Client: Near the end of this target, a tyrosine sits among several arginines, and my antibody Fv is modelled against that patch. The protein is a type II toxin-antitoxin system RelE family toxin from Methanocalculus, possibly just one domain of it.

Target: MDLYEIHIRKSVEKDIANVPREHVSRILNAVEDLMQNPVPHSARKLSGSVSIYRIRVGEYRILYEVCHEKKQITVVFVRHRRTAYRGF

Starting design: VH: QVQLVESGAEVKKPGSSVKVSCKASGGIDEDFALSWVRQAPGQGPEWMGGILLEYGITKYAPKFQGRVTITADDFAGTVYMELSSLRSEDTAMYYCAKILNPWIDMAMDVWGKGTTVTVSS VL: QSVLTQPPSVSAAPGQKVTISCSGSSSNTGIGGVSWYQQLPGTAPKLLIYDSSKRPSGIPDRFSGSKSGTSATLGITGLQTGDEADYYCGTLDGSLGDSYVFGGGTKLTVL

In silico complex, binder last:
């Protein structure tokens, strides 16, 4: 089985640093699981996109982009649900 | 496909309030968000505020803060905008509009036909 | 004075290309995605471009968007008489608490 390669934007390093330590491991495990299954049943494709998805981990939302041709996943952000939405 | 229908046109006196409804149908989910936008005759559109429906989170433009209230009937998919202390310059077309993807920005892809509010003595 | 500055009007002949600019600041167009709307007479605005360069489903590729620095541009090729409308840019403005703002609008005339 070919695994997807995980790439993280530099801004996501800052997002994760803002996550309380007790939640970080669950978020990282959920991201790691995408290597085997980039579009799990719980993932939701974002409206208006071709390849951008989000998953939920407790109160956090993980937005990522999938490139099947390159077997790559790029994590776009990790944010608390109250701050994940632009303008709200 | 999401469809948005605003309530009917209103004629109001200065100093009163108006409450406009917007019924959404066809695709309401966790990310569903609506804006209220008005447009006075001969003017460009003006964003008034919005609501992220599932969470009841609202945001108002500073110009309207204190005069506008946006609420929702969670189970019916109806959103309300109430504008108080009406003045003649509040005469405009009022639109509700669905935010395409509130994760990214507040671009509005589905618009109602609009409803007219006229403020006159 | 609009937060987002657009030329008040542009014109071109059918089949030609036009561009419409939207100039903002570091608190809005400099950091956020820009949307573009077409408003035909007597109708609600219609989204043409979101996130500076993406087209929603149903918008033909003769409409394009781009951004450089704090300036965004809508491009329209193969102009048709039906493209005659008002065009507005829009974005979030961080100096206004992440409120949404529209540009002042550009009237496109197709001669």
């Amino acid at each position: 089985m070919d695994l997807y390669e995980i790439h993280i934007r530099k801004s996501v390093e800052k997002d994760i640093a803002n996550v309380p330590r007790e939640h970080v491991s669950r978020i990282l495990n959920a991201v790691e699981d995408l290597m085997q299954n980039p579009v799990p049943h719980s993932a939701r494709k974002l409206s208006g996109s071709v390849s951008i998805y989000r998953i939920r981990v407790g109160e956090y939302r993980i937005l990522y982009e999938v490139c099947h041709e390159k077997k790559q996943i790029t994590v776009v952000f990790v944010r608390h649900r109250r701050t994940a939405y632009r303008g709200f | 496909q999401v469809q948005l229908v605003e309530s009917g046109a209103e004629v109001k006196k200065p100093g009163s309030s108006v409450k406009v409804s917007c019924k959404a149908s066809g695709g309401i989910d966790e990310d569903f968000a609506l804006s209220w936008v008005r447009q006075a005759p001969g003017q460009g559109p003006e964003w008034m505020g919005g609501i992220l429906l599932e969470y009841g989170i609202t945001k108002y433009a500073p110009k309207f803060q204190g005069r506008v209230t946006i609420t929702a009937d969670d189970f019916a998919g109806t959103v309300y905008m109430e504008l108080s202390s009406l003045r003649s310059e509040d005469t405009a077309m009022y639109y509700c509009a669905k935010i395409l993807n509130p994760w990214i920005d507040m671009a509005m892809d589905v618009w109602g036909k609009g409803t007219t509010v006229t403020v006159s003595s | 004075q609009s937060v987002l500055t657009q030329p008040p009007s542009v014109s071109a002949a059918p089949g030609q290309k036009v561009t419409i600019s939207c100039s903002g600041s570091s608190s809005n167009t400099g950091i956020g995605g820009v949307s573009w709307y077409q408003q035909l007479p007597g109708t609600a605005p219609k989204l043409l471009i979101y996130d500076s360069s993406k087209r929603p489903s149903g918008i033909p590729d003769r409409f394009s968007g781009s951004k450089s620095g704090t300036s965004a541009t809508l491009g329209i090729t193969g102009l048709q008489t039906g493209d005659e409308a008002d065009y507005y840019c829009g974005t979030l403005d961080g100096s206004l608490g992440d409120s949404y703002v529209f540009g002042g609008g550009t009237k496109l005339t197709v001669l």

Consultant: Every gain or loss in binding here is a prediction, as is every structure, and none is a measurement. Numbering runs sequentially along each chain, and I mark antibody residues as heavy or light.

Client: What does heavy W103Y, in CDR-H3, do?

Consultant: It scores above the starting design and becomes the parent sequence. The tryptophan lies against target Leu46, Arg54, Arg61, Phe77, Ala84 and Tyr85. Tyrosine keeps those neighbours, reaches target Leu63, and adds hydrogen bonds to Arg54 and Tyr85. A ring with a hydroxyl probably suits this partly greasy, partly polar pocket.

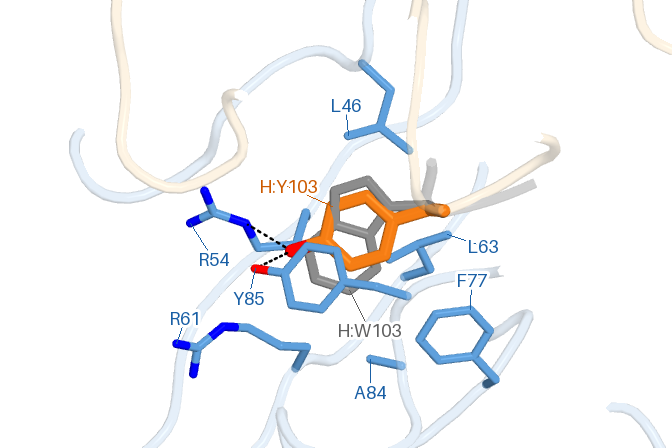
Heavy W103Y, with the old side chain gray, the new one orange, and target Leu46, Arg54, Arg61, Leu63, Phe77, Ala84 and Tyr85 blue. In every panel, a dashed line is a polar contact in that particular model; some don't hold up in repeat predictions, and the text doesn't count them.

Client: And heavy L52V, in CDR-H2?

Consultant: A predicted gain, which is carried forward. Valine touches target Tyr85 and Phe88, as leucine does. Nearby, heavy Ile57 picks up Tyr85, while heavy Ala33 loses Phe88 and heavy Met106 loses target Arg86. The smaller side chain may let the loop settle differently, though the contacts give no clear explanation.

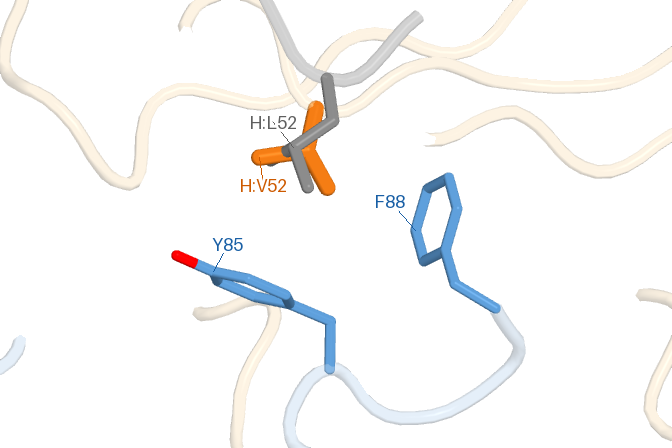
Heavy L52V beside target Tyr85 and Phe88.

Client: What about heavy Y55E, in the same loop?

Consultant: It scores about level with the parent sequence, which stays. The tyrosine hydrogen-bonds to target Arg61 and rests against Arg81 and Tyr85. Glutamate keeps that packing and forms salt bridges to both arginines. The cost of stripping water from the charges may cancel their attraction.

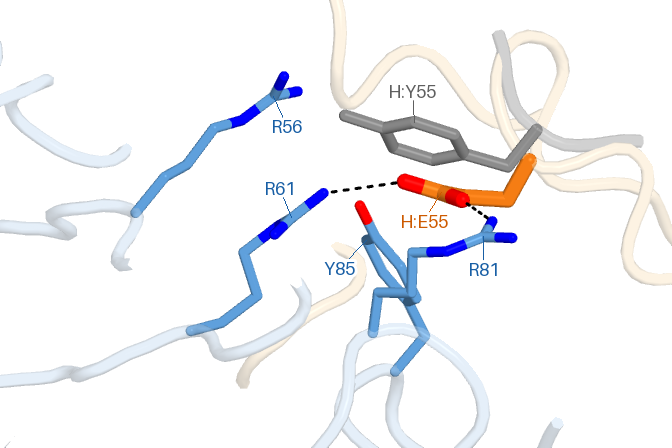
Heavy Y55E with target Arg56, Arg61, Arg81 and Tyr85.

Client: How does light K54S, in CDR-L2, fare?

Consultant: Predicted binding is essentially unchanged, and the change is left out. Neither lysine nor serine makes lasting contact with the target.

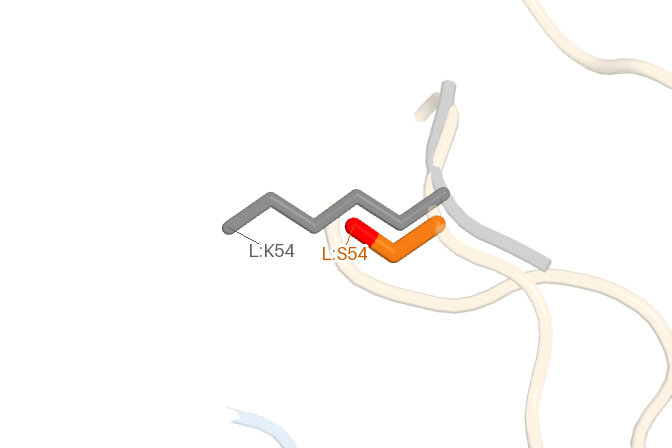
Light K54S, with no target residue near enough to draw.

Client: Suppose heavy T58H, N101H, I104D and M106E come together?

Consultant: That mutant scores far below the parent sequence. In the parent, heavy Thr58 grazes target Phe88, and heavy Asn101 touches target Leu46 and hydrogen-bonds to the Ser47 backbone. Heavy Ile104 has a backbone hydrogen bond to target Arg86, and heavy Met106 meets target Gly87 and Phe88. The mutant cannot be placed reliably, so its contacts are unknown and no single change takes the blame.

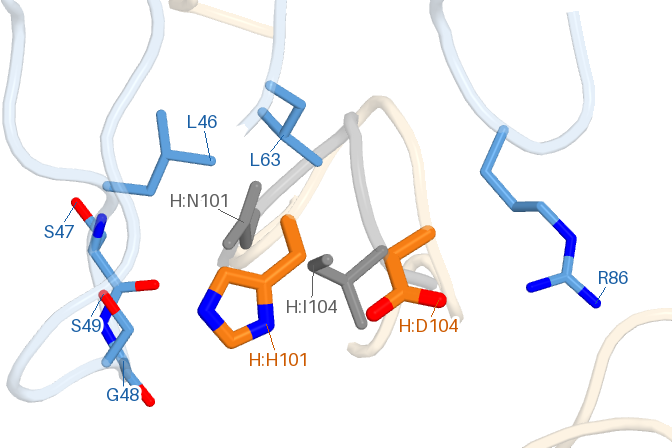
Heavy I104D and N101H, laid onto the parent's pose, with target Leu46, Ser47, Gly48, Ser49, Leu63 and Arg86.

Client: What of heavy V52L, Y103W and M106L with light L92W?

Consultant: A large predicted loss, with no trustworthy pose. It undoes both earlier gains, which plausibly contributes. It also alters heavy Met106 and puts a bulky ring where light Leu92, in CDR-L3, meets target Arg86 and Gly87. These effects cannot be separated.

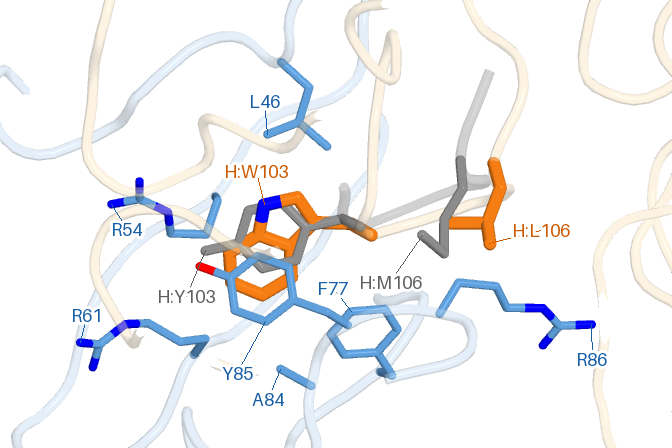
Heavy Y103W and M106L among target Leu46, Arg54, Arg61, Phe77, Ala84, Tyr85 and Arg86.

Client: How about heavy Y55R?

Consultant: It scores below the parent sequence. Arginine finds a salt bridge to target Glu59, but gives up the tyrosine's hydrogen bond to target Arg61 and brings positive charge close to Arg81. Since tyrosine and glutamate fare alike here, repulsion is a reasonable inference.

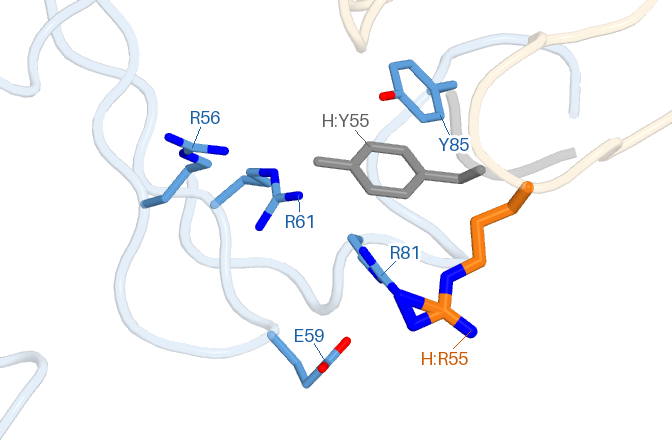
Heavy Y55R with target Arg56, Glu59, Arg61, Arg81 and Tyr85.

Client: And heavy V52E?

Consultant: The predicted loss is large. Valine sits against the rings of target Tyr85 and Phe88, whereas the glutamate mutant has no dependable placement. Leucine and valine both fit here, so this spot probably resists burying a charge, however many arginines lie nearby.

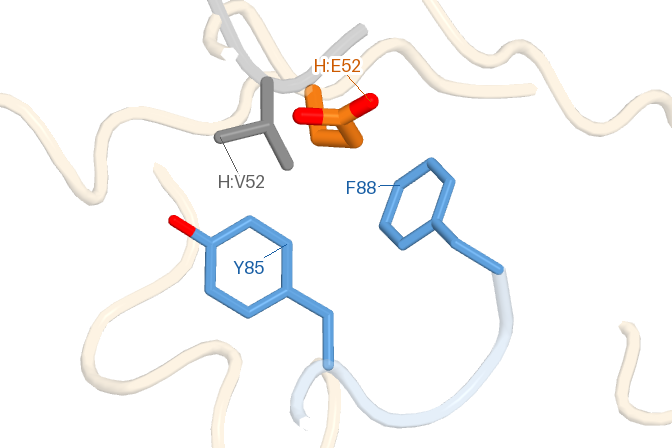
Heavy V52E beside target Tyr85 and Phe88.

Client: What happens with heavy E30V, I57P and I104D plus light L92V?

Consultant: They score far below the parent sequence, and the bound arrangement is uncertain. Heavy Glu30, in CDR-H1, forms salt bridges with target Arg54 and Arg56, which valine cannot do. Proline replaces heavy Ile57 against target Tyr85 and Phe88, and the other two changes affect neighbours of target Arg86. Any of them could contribute.

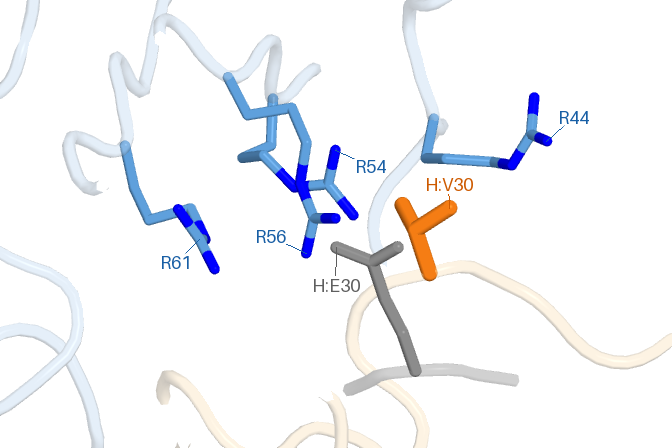
Heavy E30V with target Arg44, Arg54, Arg56 and Arg61.

Client: What does heavy I57V do alone?

Consultant: It gives a predicted loss. Isoleucine spans target Tyr85 and Phe88, but valine, one carbon smaller, reaches only Phe88. Heavy Tyr103 also stops leaning on target Arg54. The extra reach seems useful.

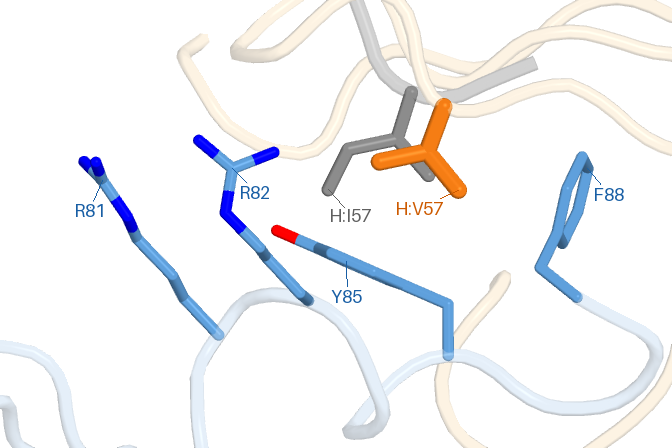
Heavy I57V near target Arg81, Arg82, Tyr85 and Phe88.

Client: And heavy E30Y?

Consultant: This mutant scores below the parent sequence. Tyrosine only brushes target Arg54 and Arg56, where glutamate pairs with both. Heavy Glu54 gains a salt bridge to target Arg61, and heavy Tyr55 slips off target Tyr85. Heavy position 30 appears to prefer an acid.

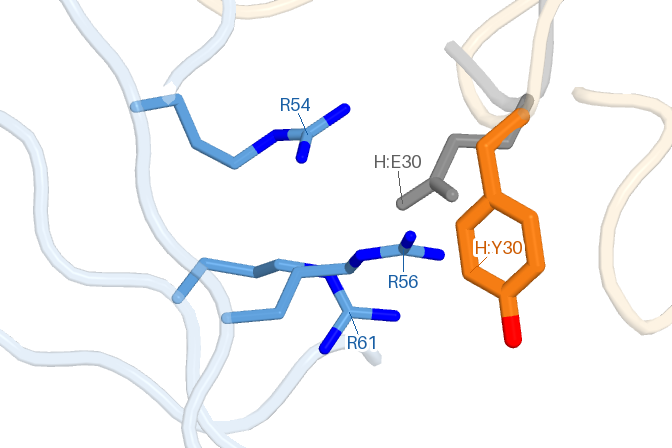
Heavy E30Y with target Arg54, Arg56 and Arg61.

Client: What about heavy G50E, Y55E and A107G with light G94A?

Consultant: Together they score above the parent sequence, and all four are kept. Heavy Gly50 only skims target Phe88, whereas glutamate there forms a salt bridge with target Arg86. Heavy Glu55 pairs with target Arg61 and Arg81 and hydrogen-bonds to Tyr85. At two positions previously without steady contact, heavy Gly107 grazes target Arg86 and light Ala94 meets Phe88.

Elsewhere, heavy Glu54 pairs with target Arg56, and heavy Lys59 and Ile99 engage target Arg86, while heavy Asp31 loses target Tyr85 and heavy Val52 loses target Phe88. Better charge matching is a plausible reason, but heavy Y55E alone is neutral, and the credit belongs to the group.

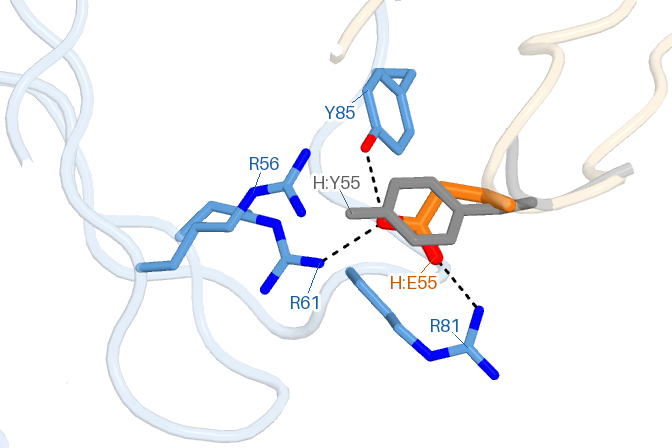
Heavy Y55E, as part of this combination, with target Arg56, Arg61, Arg81 and Tyr85.

Client: How does light G33T, in CDR-L1, fare?

Consultant: It brings a large predicted loss, although neither residue steadily touches the target. Heavy Asp31 and Tyr103 gain hydrogen bonds to target Tyr85 as heavy Glu55 loses its own. Heavy Lys59 releases the target Arg86 backbone, and heavy Ile104 leaves target Leu63. These shifts hardly explain so large an effect. Perhaps the loop needs glycine's small size or flexibility.

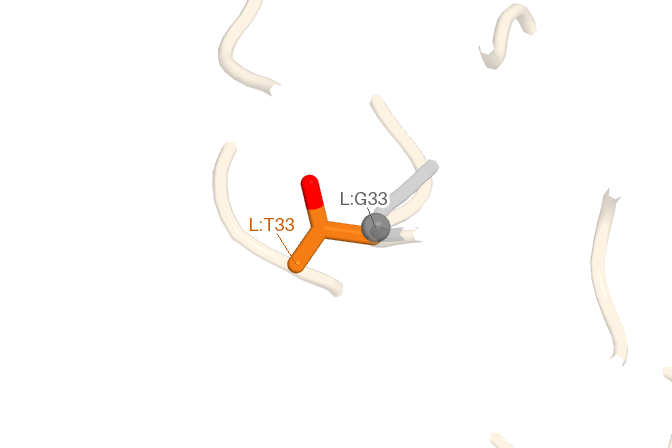
Light G33T, with no target residue near enough to draw.

Client: And heavy I57L?

Consultant: It scores below the parent sequence. Leucine keeps isoleucine's contact with target Tyr85 and adds Arg82, so the contacts alone do not explain it. As valine also loses, isoleucine's particular shape may matter.

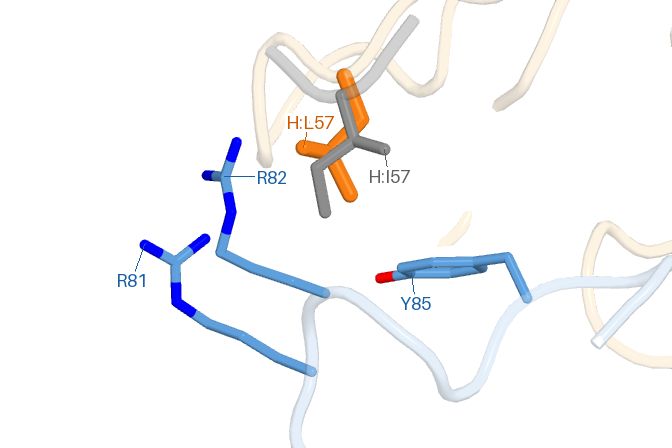
Heavy I57L near target Arg81, Arg82 and Tyr85.

Client: What about heavy P102L, in CDR-H3?

Consultant: That scores far below the parent sequence. Leucine retains proline's contact with target Tyr85 and its backbone hydrogen bond with Arg86. However, heavy Lys59 and Asp105 lose their bonds to that arginine, and heavy Ile104 loses target Leu63. Proline's rigidity probably holds the loop in shape.

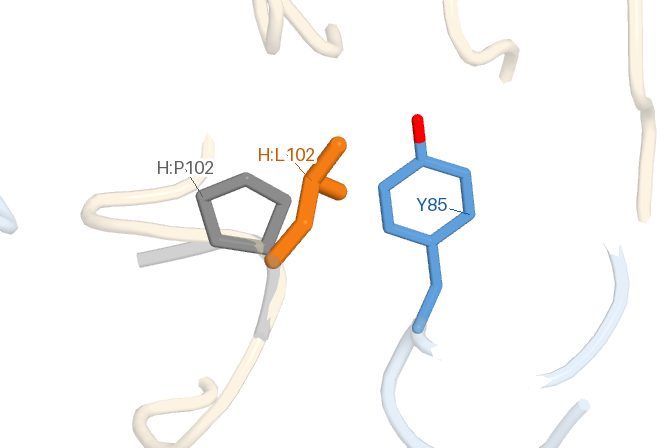
Heavy P102L beside target Tyr85.

Client: Which design comes out best overall?

Consultant: The one carrying heavy G50E, L52V, Y55E, W103Y and A107G with light G94A. It scores far above the start, and its predicted interface is moderately confident.

Final design: VH: QVQLVESGAEVKKPGSSVKVSCKASGGIDEDFALSWVRQAPGQGPEWMGEIVLEEGITKYAPKFQGRVTITADDFAGTVYMELSSLRSEDTAMYYCAKILNPYIDMGMDVWGKGTTVTVSS VL: QSVLTQPPSVSAAPGQKVTISCSGSSSNTGIGGVSWYQQLPGTAPKLLIYDSSKRPSGIPDRFSGSKSGTSATLGITGLQTGDEADYYCGTLDASLGDSYVFGGGTKLTVL

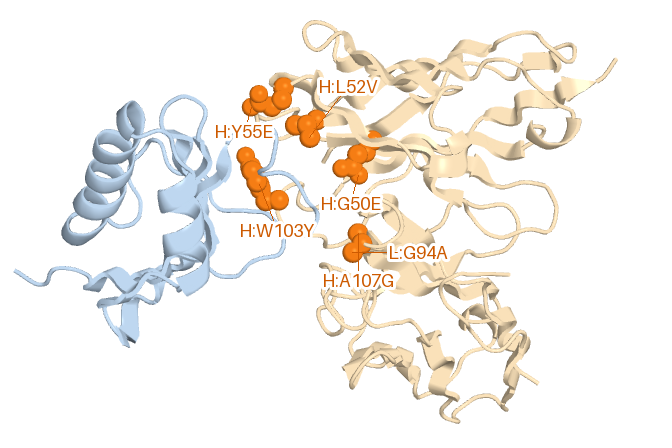
The whole final complex, with the target pale blue, the binder pale orange, and side chains that differ from the start as orange spheres.

Client: So what does this target want from a binder?

Consultant: The predictions favor a snug, uncharged core around target Tyr85: tyrosine at heavy 103, proline at heavy 102, valine at heavy 52 and isoleucine at heavy 57. Light Leu92 and Ala94 help cover target Phe88. Around that core they favor acids facing the target's arginines, at heavy 29, 30, 31, 50, 54, 55 and 105, though only heavy 30 shows that preference in a single change.

They argue against an acid at heavy 52, a positive charge at heavy 55, and replacing the glycine at light 33 or the proline at heavy 102 with something bulkier. Even conservative swaps at heavy 57 cost predicted binding.